Student: The target is a bacterial glutathione S-transferase: MLLRIASRDEWARDREAGAIPLDPDGFVHCSDPGTVHLPANRVFPGRHDLVLLVIDPEGLPVLWEPGDGDETGPWFPHVYGPVPADAVVAVQEFTPDTDGVFRPPPVL

The starting antibody Fv, numbered sequentially along its heavy chain (HC) and light chain (LC), is: VH: QVQLVQSGAEVKKPGASVKVSCKAFGYTFTDSGIHWVRQAPGQGLEWVGWIFPKYGVTKYAQKFQGRVTMTRDTSISTAYMELSRLRSDDTAVYYCARSVIRGRYNFMLVWGQGTMVTVSS VL: DIQMTQSPSSVSASVGDRVTIACRASQDIRKNLNWYQQRPGKAPQLLIYAADTLQSGVPSRFSGSGSGTDFTLTINSLQPEDFATYYCQQSVRIQTTFGGGTKLEIK

A model of the two together, with the target as the first chain:
Amino acid sequence: MLLRIASRDEWARDREAGAIPLDPDGFVHCSDPGTVHLPANRVFPGRHDLVLLVIDPEGLPVLWEPGDGDETGPWFPHVYGPVPADAVVAVQEFTPDTDGVFRPPPVL
Amino acid sequence: QVQLVQSGAEVKKPGASVKVSCKAFGYTFTDSGIHWVRQAPGQGLEWVGWIFPKYGVTKYAQKFQGRVTMTRDTSISTAYMELSRLRSDDTAVYYCARSVIRGRYNFMLVWGQGTMVTVSS
Amino acid sequence: DIQMTQSPSSVSASVGDRVTIACRASQDIRKNLNWYQQRPGKAPQLLIYAADTLQSGVPSRFSGSGSGTDFTLTINSLQPEDFATYYCQQSVRIQTTFGGGTKLEIK
Repeated sequence: MLLRIASRDEWARDREAGAIPLDPDGFVHCSDPGTVHLPANRVFPGRHDLVLLVIDPEGLPVLWEPGDGDETGPWFPHVYGPVPADAVVAVQEFTPDTDGVFRPPPVL
Repeated sequence: QVQLVQSGAEVKKPGASVKVSCKAFGYTFTDSGIHWVRQAPGQGLEWVGWIFPKYGVTKYAQKFQGRVTMTRDTSISTAYMELSRLRSDDTAVYYCARSVIRGRYNFMLVWGQGTMVTVSS
Repeated sequence: DIQMTQSPSSVSASVGDRVTIACRASQDIRKNLNWYQQRPGKAPQLLIYAADTLQSGVPSRFSGSGSGTDFTLTINSLQPEDFATYYCQQSVRIQTTFGGGTKLEIK
């Protein structure tokens, strides 16, 4: 399972379009459940409009690479192609704790 | 049996372009990426770039950015590498190689036989 | 960019010898290190991936070890067909780097 952080509005548009498009750097950024809070806190601090898109990676071109600018940190699954909307098997709320910090979600 | 078969040798003048083909056999072409790697005479291996055939997504080595284009035709299971504004130091054997991922590790499993490109006046 | 340094650049050995080839990465690459063999006039062939995992069909006299920055390819009991150039390759990202190669010559 891969997790994609998206706003509700972004997911609504991508679902309507049929796919999650590549990010500007040439792949779709995803995470695993143990690390998804790291990009959430780095990129989307304090946001309350986020969801986790739960993605079935079967048939997707996934490479595990270090995060941007963090060669010594955890590695993340990068999808080198659009993610079909039907590969999203679940959508979960993802909000920070009362201290404004995202923590690892209980994902099933 | 998995195999990559490349187009024949090319002789070009400086300033010209070359397009090398790499036809895949024995696996689903759209399921794996293709690397391009070159080797100048008597020298080591140099990565040129990569394409994922299903979507046409590419990455190029910085030194070739703006001069290399990688494409594919999925209907005939063939990848292409085109290098423009050729210089004499582009003389090399150009290989295609099938990219494979096992677990979290990637590597170049099956290589084509290579295509010699000679750039001379 | 991650630089890969191989040593020695060449080695001469006899059939039956044990040979080791070193590869050093300019930064921690964990186990994202592959080894390839290139016989004269032929394309490279994968020997080892993930630092120490032998590719199917590769003779058990080949082994790899290491993690982080320092890696070793070992050939136990060198055979005549092992005359070749050996390359290491880091595969941390899709963009990759090869070592300069080690030419193994049979004495």

Tutor: All the structures and binding effects we discuss are computed predictions, not measurements.

Student: What does LC Arg93→Glu do? This CDR-L3 arginine lies against target Glu65 and Pro66, hydrogen-bonds to the backbone of Pro66 and Gly67, and forms a salt bridge with Glu71.

Tutor: It is predicted to diminish binding sharply, so the starting design remains our reference, the best so far. The variant has no reliable placement on the target. Reversing the charge probably trades attraction for repulsion beside two target glutamates.

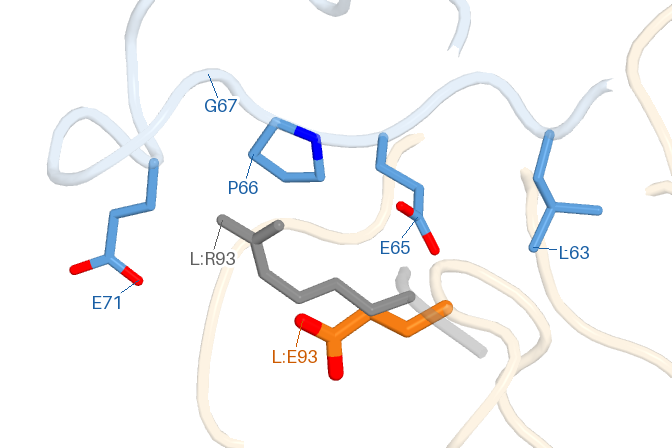
LC Arg93→Glu, with the old side chain gray, the new one orange, and target Leu63, Glu65, Pro66, Gly67 and Glu71 blue. Throughout, dashed lines are the polar contacts of just the one model drawn; the description keeps to bonds found in a majority of the models.

Student: And next door, LC Val92→Ala? The valine touches target Pro66 and Trp75.

Tutor: That is predicted to boost binding greatly, and this variant becomes the reference. Alanine touches only Trp75, while HC Trp50 gains contact with target Pro61. Hydrogen bonds to the target backbone at Asp25 and Gly67 disappear, so the benefit may come from a smaller side chain letting the whole interface settle differently.

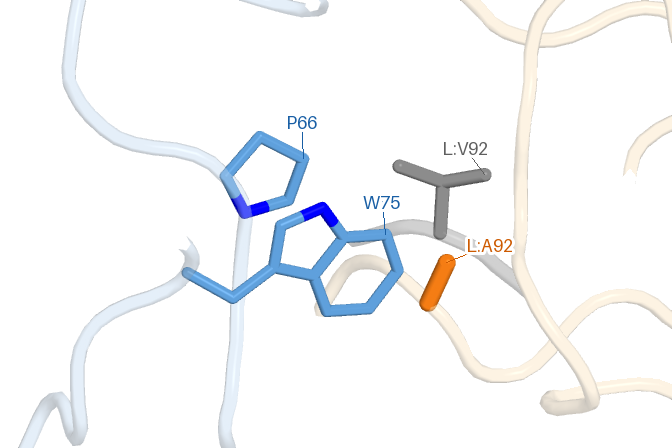
LC Val92→Ala beside target Pro66 and Trp75.

Student: What about HC Arg104→Tyr + LC Gln27→Asp? The arginine, in CDR-H3, rests on target Trp64, and the glutamine, in CDR-L1, meets target Glu71.

Tutor: Predicted binding diminishes steeply, and neither change is kept. The pose is too uncertain to read contacts from. Tyrosine may be a poor substitute against the tryptophan, or aspartate may repel Glu71, but this pair cannot separate the two.

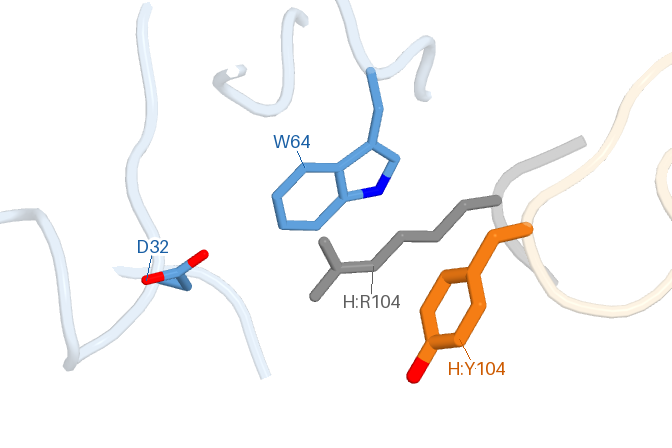
HC Arg104→Tyr, overlaid on the reference pose, with target Asp32 and Trp64.

Student: How does LC Ala92→Ile fare, given that alanine sits against target Trp75?

Tutor: It is predicted to diminish binding heavily, so alanine stays. Isoleucine touches target Pro66 instead of Trp75. HC Lys59 regains its hydrogen bond to target Asp25 and HC Trp50 leaves target Pro61, echoing the starting arrangement. A larger, branched side chain here seems to prevent the more favorable fit.

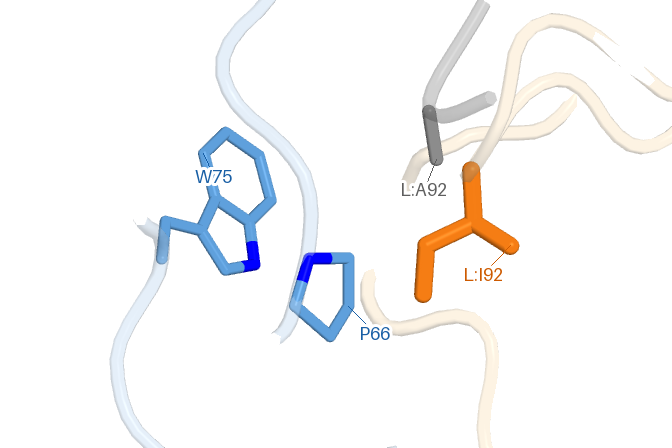
LC Ala92→Ile with target Pro66 and Trp75.

Student: And HC Arg102→Pro + LC Ala92→Val? That CDR-H3 arginine has no consistent target partner, while the alanine has Trp75.

Tutor: Together they are predicted to diminish binding greatly, leaving the reference in place. Proline reaches target Pro61 and Val62, and valine, like isoleucine, touches Pro66 rather than Trp75. Valine's earlier showing makes it a suspect, although proline could also distort its own loop.

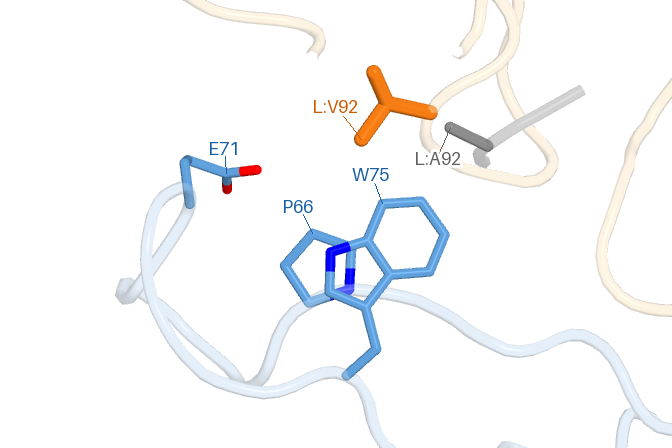
LC Ala92→Val near target Pro66, Glu71 and Trp75.

Student: In CDR-H2, HC Tyr55 leans on target Pro82. What happens with HC Tyr55→Val?

Tutor: Binding is predicted to diminish, so tyrosine is retained. Valine still reaches Pro82, though LC Gln27 loses target Glu71. An aromatic face often fits well against a proline ring, and the shorter valine probably covers it less effectively.

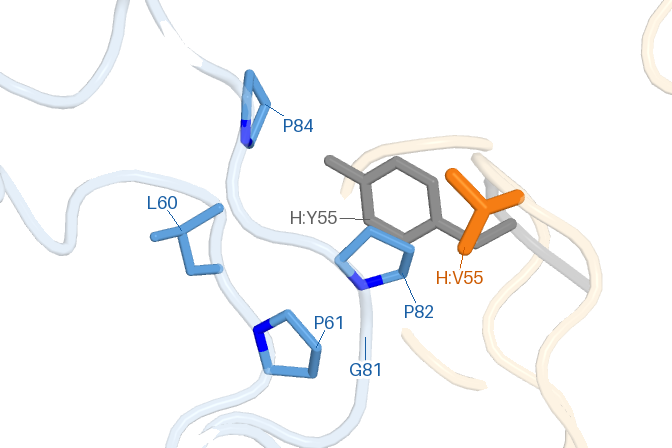
HC Tyr55→Val among target Leu60, Pro61, Gly81, Pro82 and Pro84.

Student: What of LC Arg30→Tyr, where the CDR-L1 arginine lies against target Trp75?

Tutor: This change is predicted to diminish binding and is dropped. Tyrosine touches the same tryptophan, so the contacts alone do not explain it. One possibility is that arginine's positive charge attracts the electron-rich ring, a cation–π interaction that tyrosine cannot supply.

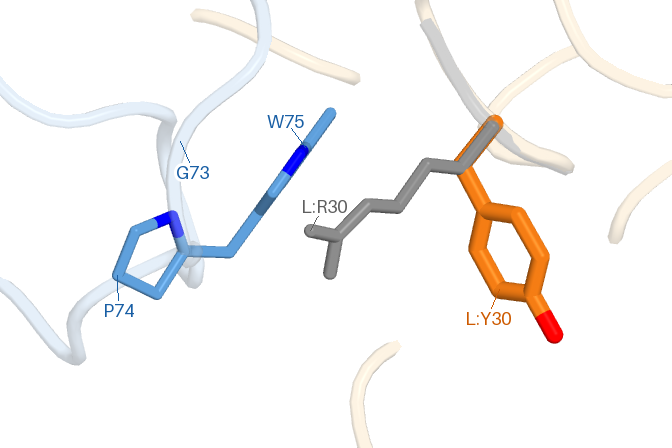
LC Arg30→Tyr beside target Gly73, Pro74 and Trp75.

Student: And HC Arg104→Gly, at the position that contacts target Trp64?

Tutor: The prediction is severely diminished binding, with no dependable pose, so arginine stays. Glycine removes the side chain and can loosen the loop. Since the variant with tyrosine here also fares badly, arginine's reach and charge may both matter against Trp64.

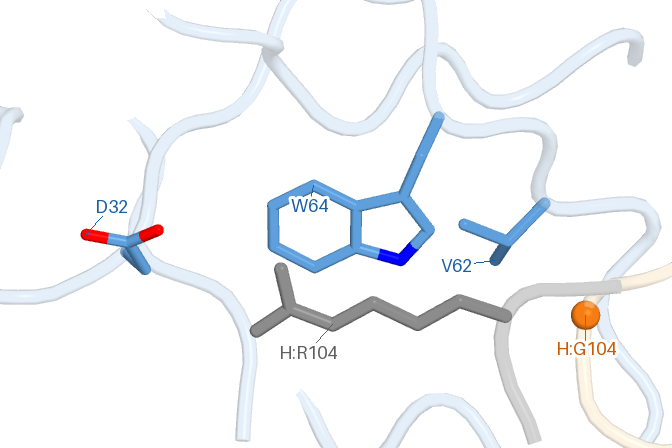
HC Arg104→Gly with target Asp32, Val62 and Trp64.

Student: What comes of HC Tyr55→Phe + LC Ala92→Ser? The old residues touch target Pro82 and Trp75, respectively.

Tutor: The pair is predicted to boost binding, and both changes enter the reference. Phenylalanine contacts target Leu60, Gly81, Pro82 and Pro84, and neighboring HC Lys54 gains a hydrogen bond to the backbone of target Gly59. Serine keeps the Trp75 contact, though LC Asn32 largely loses it. Shedding the hydroxyl may let the ring nestle into a nonpolar patch while serine remains small enough to fit, but neither change is tested alone.

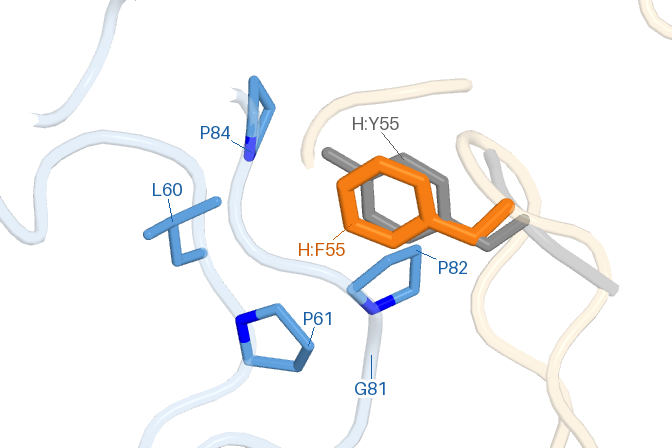
HC Tyr55→Phe among target Leu60, Pro61, Gly81, Pro82 and Pro84.

Student: How about LC Asn32→Thr + LC Arg93→Tyr? The asparagine now only grazes target Trp75, and the arginine lies along target Glu65 and Pro66.

Tutor: They are predicted to diminish binding sharply, and both are discarded. Threonine meets Trp75 and tyrosine keeps both of arginine's partners, but the heavy chain shifts, losing its hydrogen bond to target Gly59 and its contact with Pro84. Removing a positive charge near an acidic stretch could contribute, though the blame cannot be assigned to one change.

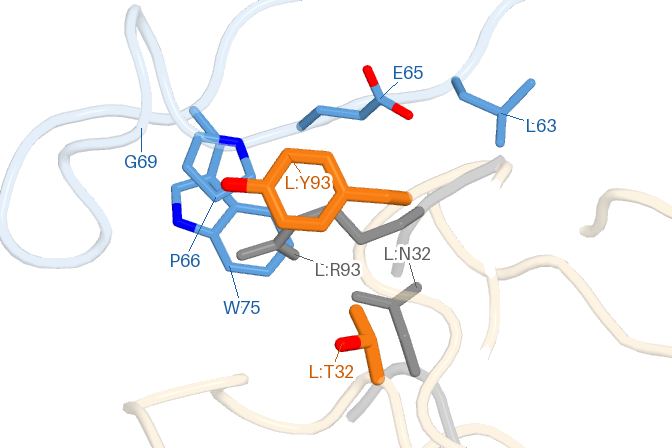
LC Asn32→Thr + LC Arg93→Tyr with target Leu63, Glu65, Pro66 and Trp75.

Student: LC Ser91 makes no lasting contact with the target. What does LC Ser91→Gly do?

Tutor: It diminishes predicted binding, so serine remains. Glycine has no regular partner either, yet HC Lys59 loses a hydrogen bond to the backbone of target Gly26. The effect is presumably indirect, perhaps through a more flexible CDR-L3.

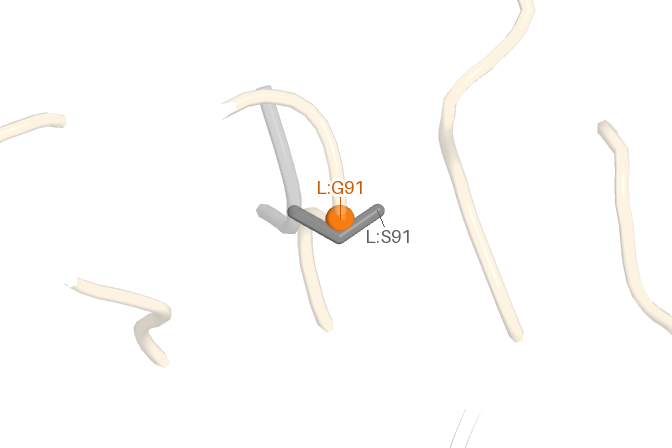
LC Ser91→Gly, with no target residue near enough to show.

Student: And HC Ser32→Asp? This CDR-H1 serine also lacks a steady target partner.

Tutor: Predicted binding is essentially unchanged, and the reference keeps serine. Aspartate does not engage the target either, which probably explains why the added charge is tolerated.

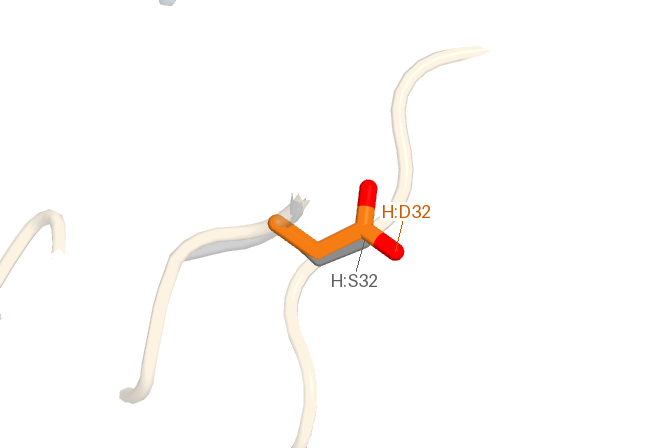
HC Ser32→Asp, with no target residue within drawing range.

Student: What about LC Ser92→Ala + LC Ile94→Leu? Serine touches target Trp75. Isoleucine sits against target Leu63 and Tyr80, and its backbone hydrogen-bonds to Glu65.

Tutor: Binding is expected to stay about level, so the reference holds. Both new residues preserve those contacts, with some reshuffling elsewhere. Alanine and serine are both small, and leucine and isoleucine are similarly hydrophobic, so each probably does its predecessor's job, although opposing effects could cancel.

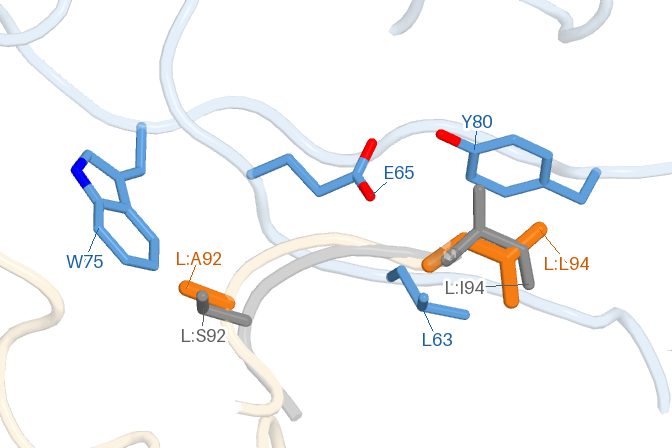
LC Ser92→Ala + LC Ile94→Leu with target Leu63, Glu65, Trp75 and Tyr80.

Student: What follows from LC Arg93→Val, given arginine's contacts with target Glu65 and Pro66?

Tutor: The change is predicted to diminish binding and is not adopted. Valine keeps Glu65 but misses Pro66. Taken with the glutamate and tyrosine variants, this suggests that the acidic surface prefers a long, positively charged side chain.

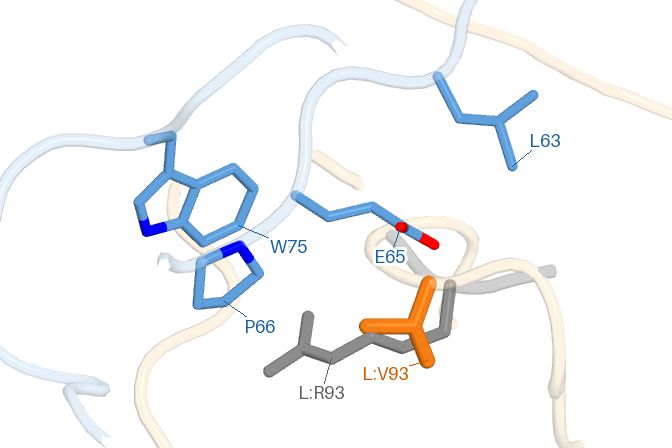
LC Arg93→Val near target Leu63, Glu65, Pro66 and Trp75.

Student: And HC Val57→Thr + LC Ile94→Leu? The CDR-H2 valine just brushes target Tyr80, Gly81 and Pro82, while the isoleucine engages target Leu63, Tyr80 and Glu65.

Tutor: There is little difference in predicted binding, and neither change carries forward. Threonine contacts Gly81, and leucine again keeps isoleucine's interactions, while HC Lys59 loses target Gly26 and Tyr80. Replacements of similar size seem acceptable here, at least together.

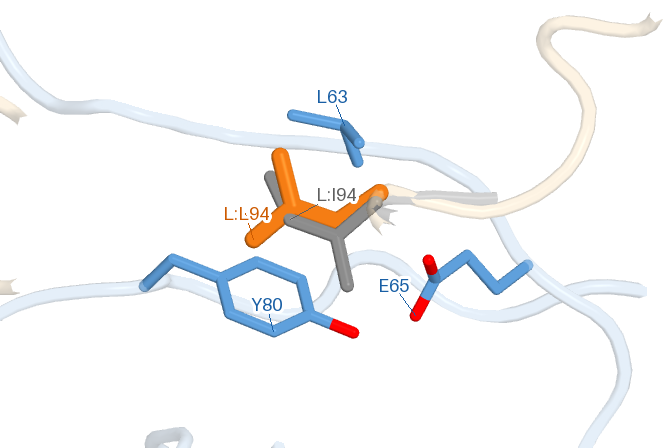
LC Ile94→Leu beside target Leu63, Glu65 and Tyr80.

Student: Starting from those same isoleucine contacts, what does LC Ile94→Tyr do?

Tutor: It is predicted to diminish binding, so isoleucine stays. Tyrosine keeps target Tyr80 and the backbone hydrogen bond to Glu65 but loses Leu63, and the bond from HC Lys54 to target Gly59 also goes. A long, flat ring probably fits this spot less well than a branched aliphatic side chain.

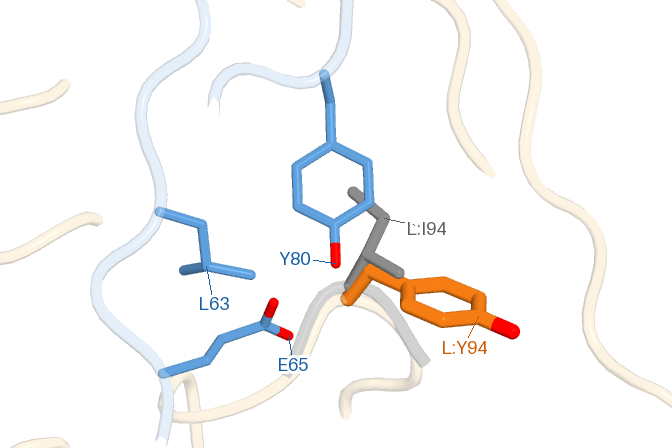
LC Ile94→Tyr beside target Leu63, Glu65 and Tyr80.

Student: Which design comes out best overall?

Tutor: The one carrying HC Tyr55→Phe + LC Val92→Ser relative to the start. It is predicted to bind far better than the starting antibody, and its interface is modelled with confidence.

Its sequence is: VH: QVQLVQSGAEVKKPGASVKVSCKAFGYTFTDSGIHWVRQAPGQGLEWVGWIFPKFGVTKYAQKFQGRVTMTRDTSISTAYMELSRLRSDDTAVYYCARSVIRGRYNFMLVWGQGTMVTVSS VL: DIQMTQSPSSVSASVGDRVTIACRASQDIRKNLNWYQQRPGKAPQLLIYAADTLQSGVPSRFSGSGSGTDFTLTINSLQPEDFATYYCQQSSRIQTTFGGGTKLEIK

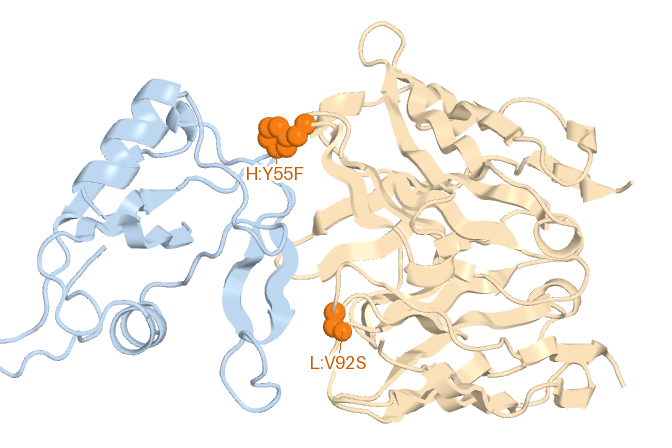
The whole final complex, with the target pale blue, the antibody pale orange, and HC Phe55 and LC Ser92 as orange spheres.

Student: So what does this target want from a binder?

Tutor: In CDR-L3, the predictions favor a small residue, alanine or serine, at LC 92 against target Trp75. They favor arginine at LC 93 by target Glu65 and Pro66, and isoleucine or probably leucine at LC 94 against target Leu63 and Tyr80. Arginine is also preferred at LC 30 and HC 104, facing target Trp75 and Trp64, respectively.

In CDR-H2, they favor an aromatic ring at HC 55 over the patch around target Pro82, with phenylalanine in the best design. HC Trp50 and Phe52 cover target Pro61, and HC Lys54 and Lys59 bond to the target backbone, though no variant tests these positions.

The predictions argue against larger, branched residues at LC 92, tyrosine at LC 94, valine at HC 55 and glycine at LC 91. They also discourage replacing the contacting arginines, particularly with a negative charge beside the target's glutamates.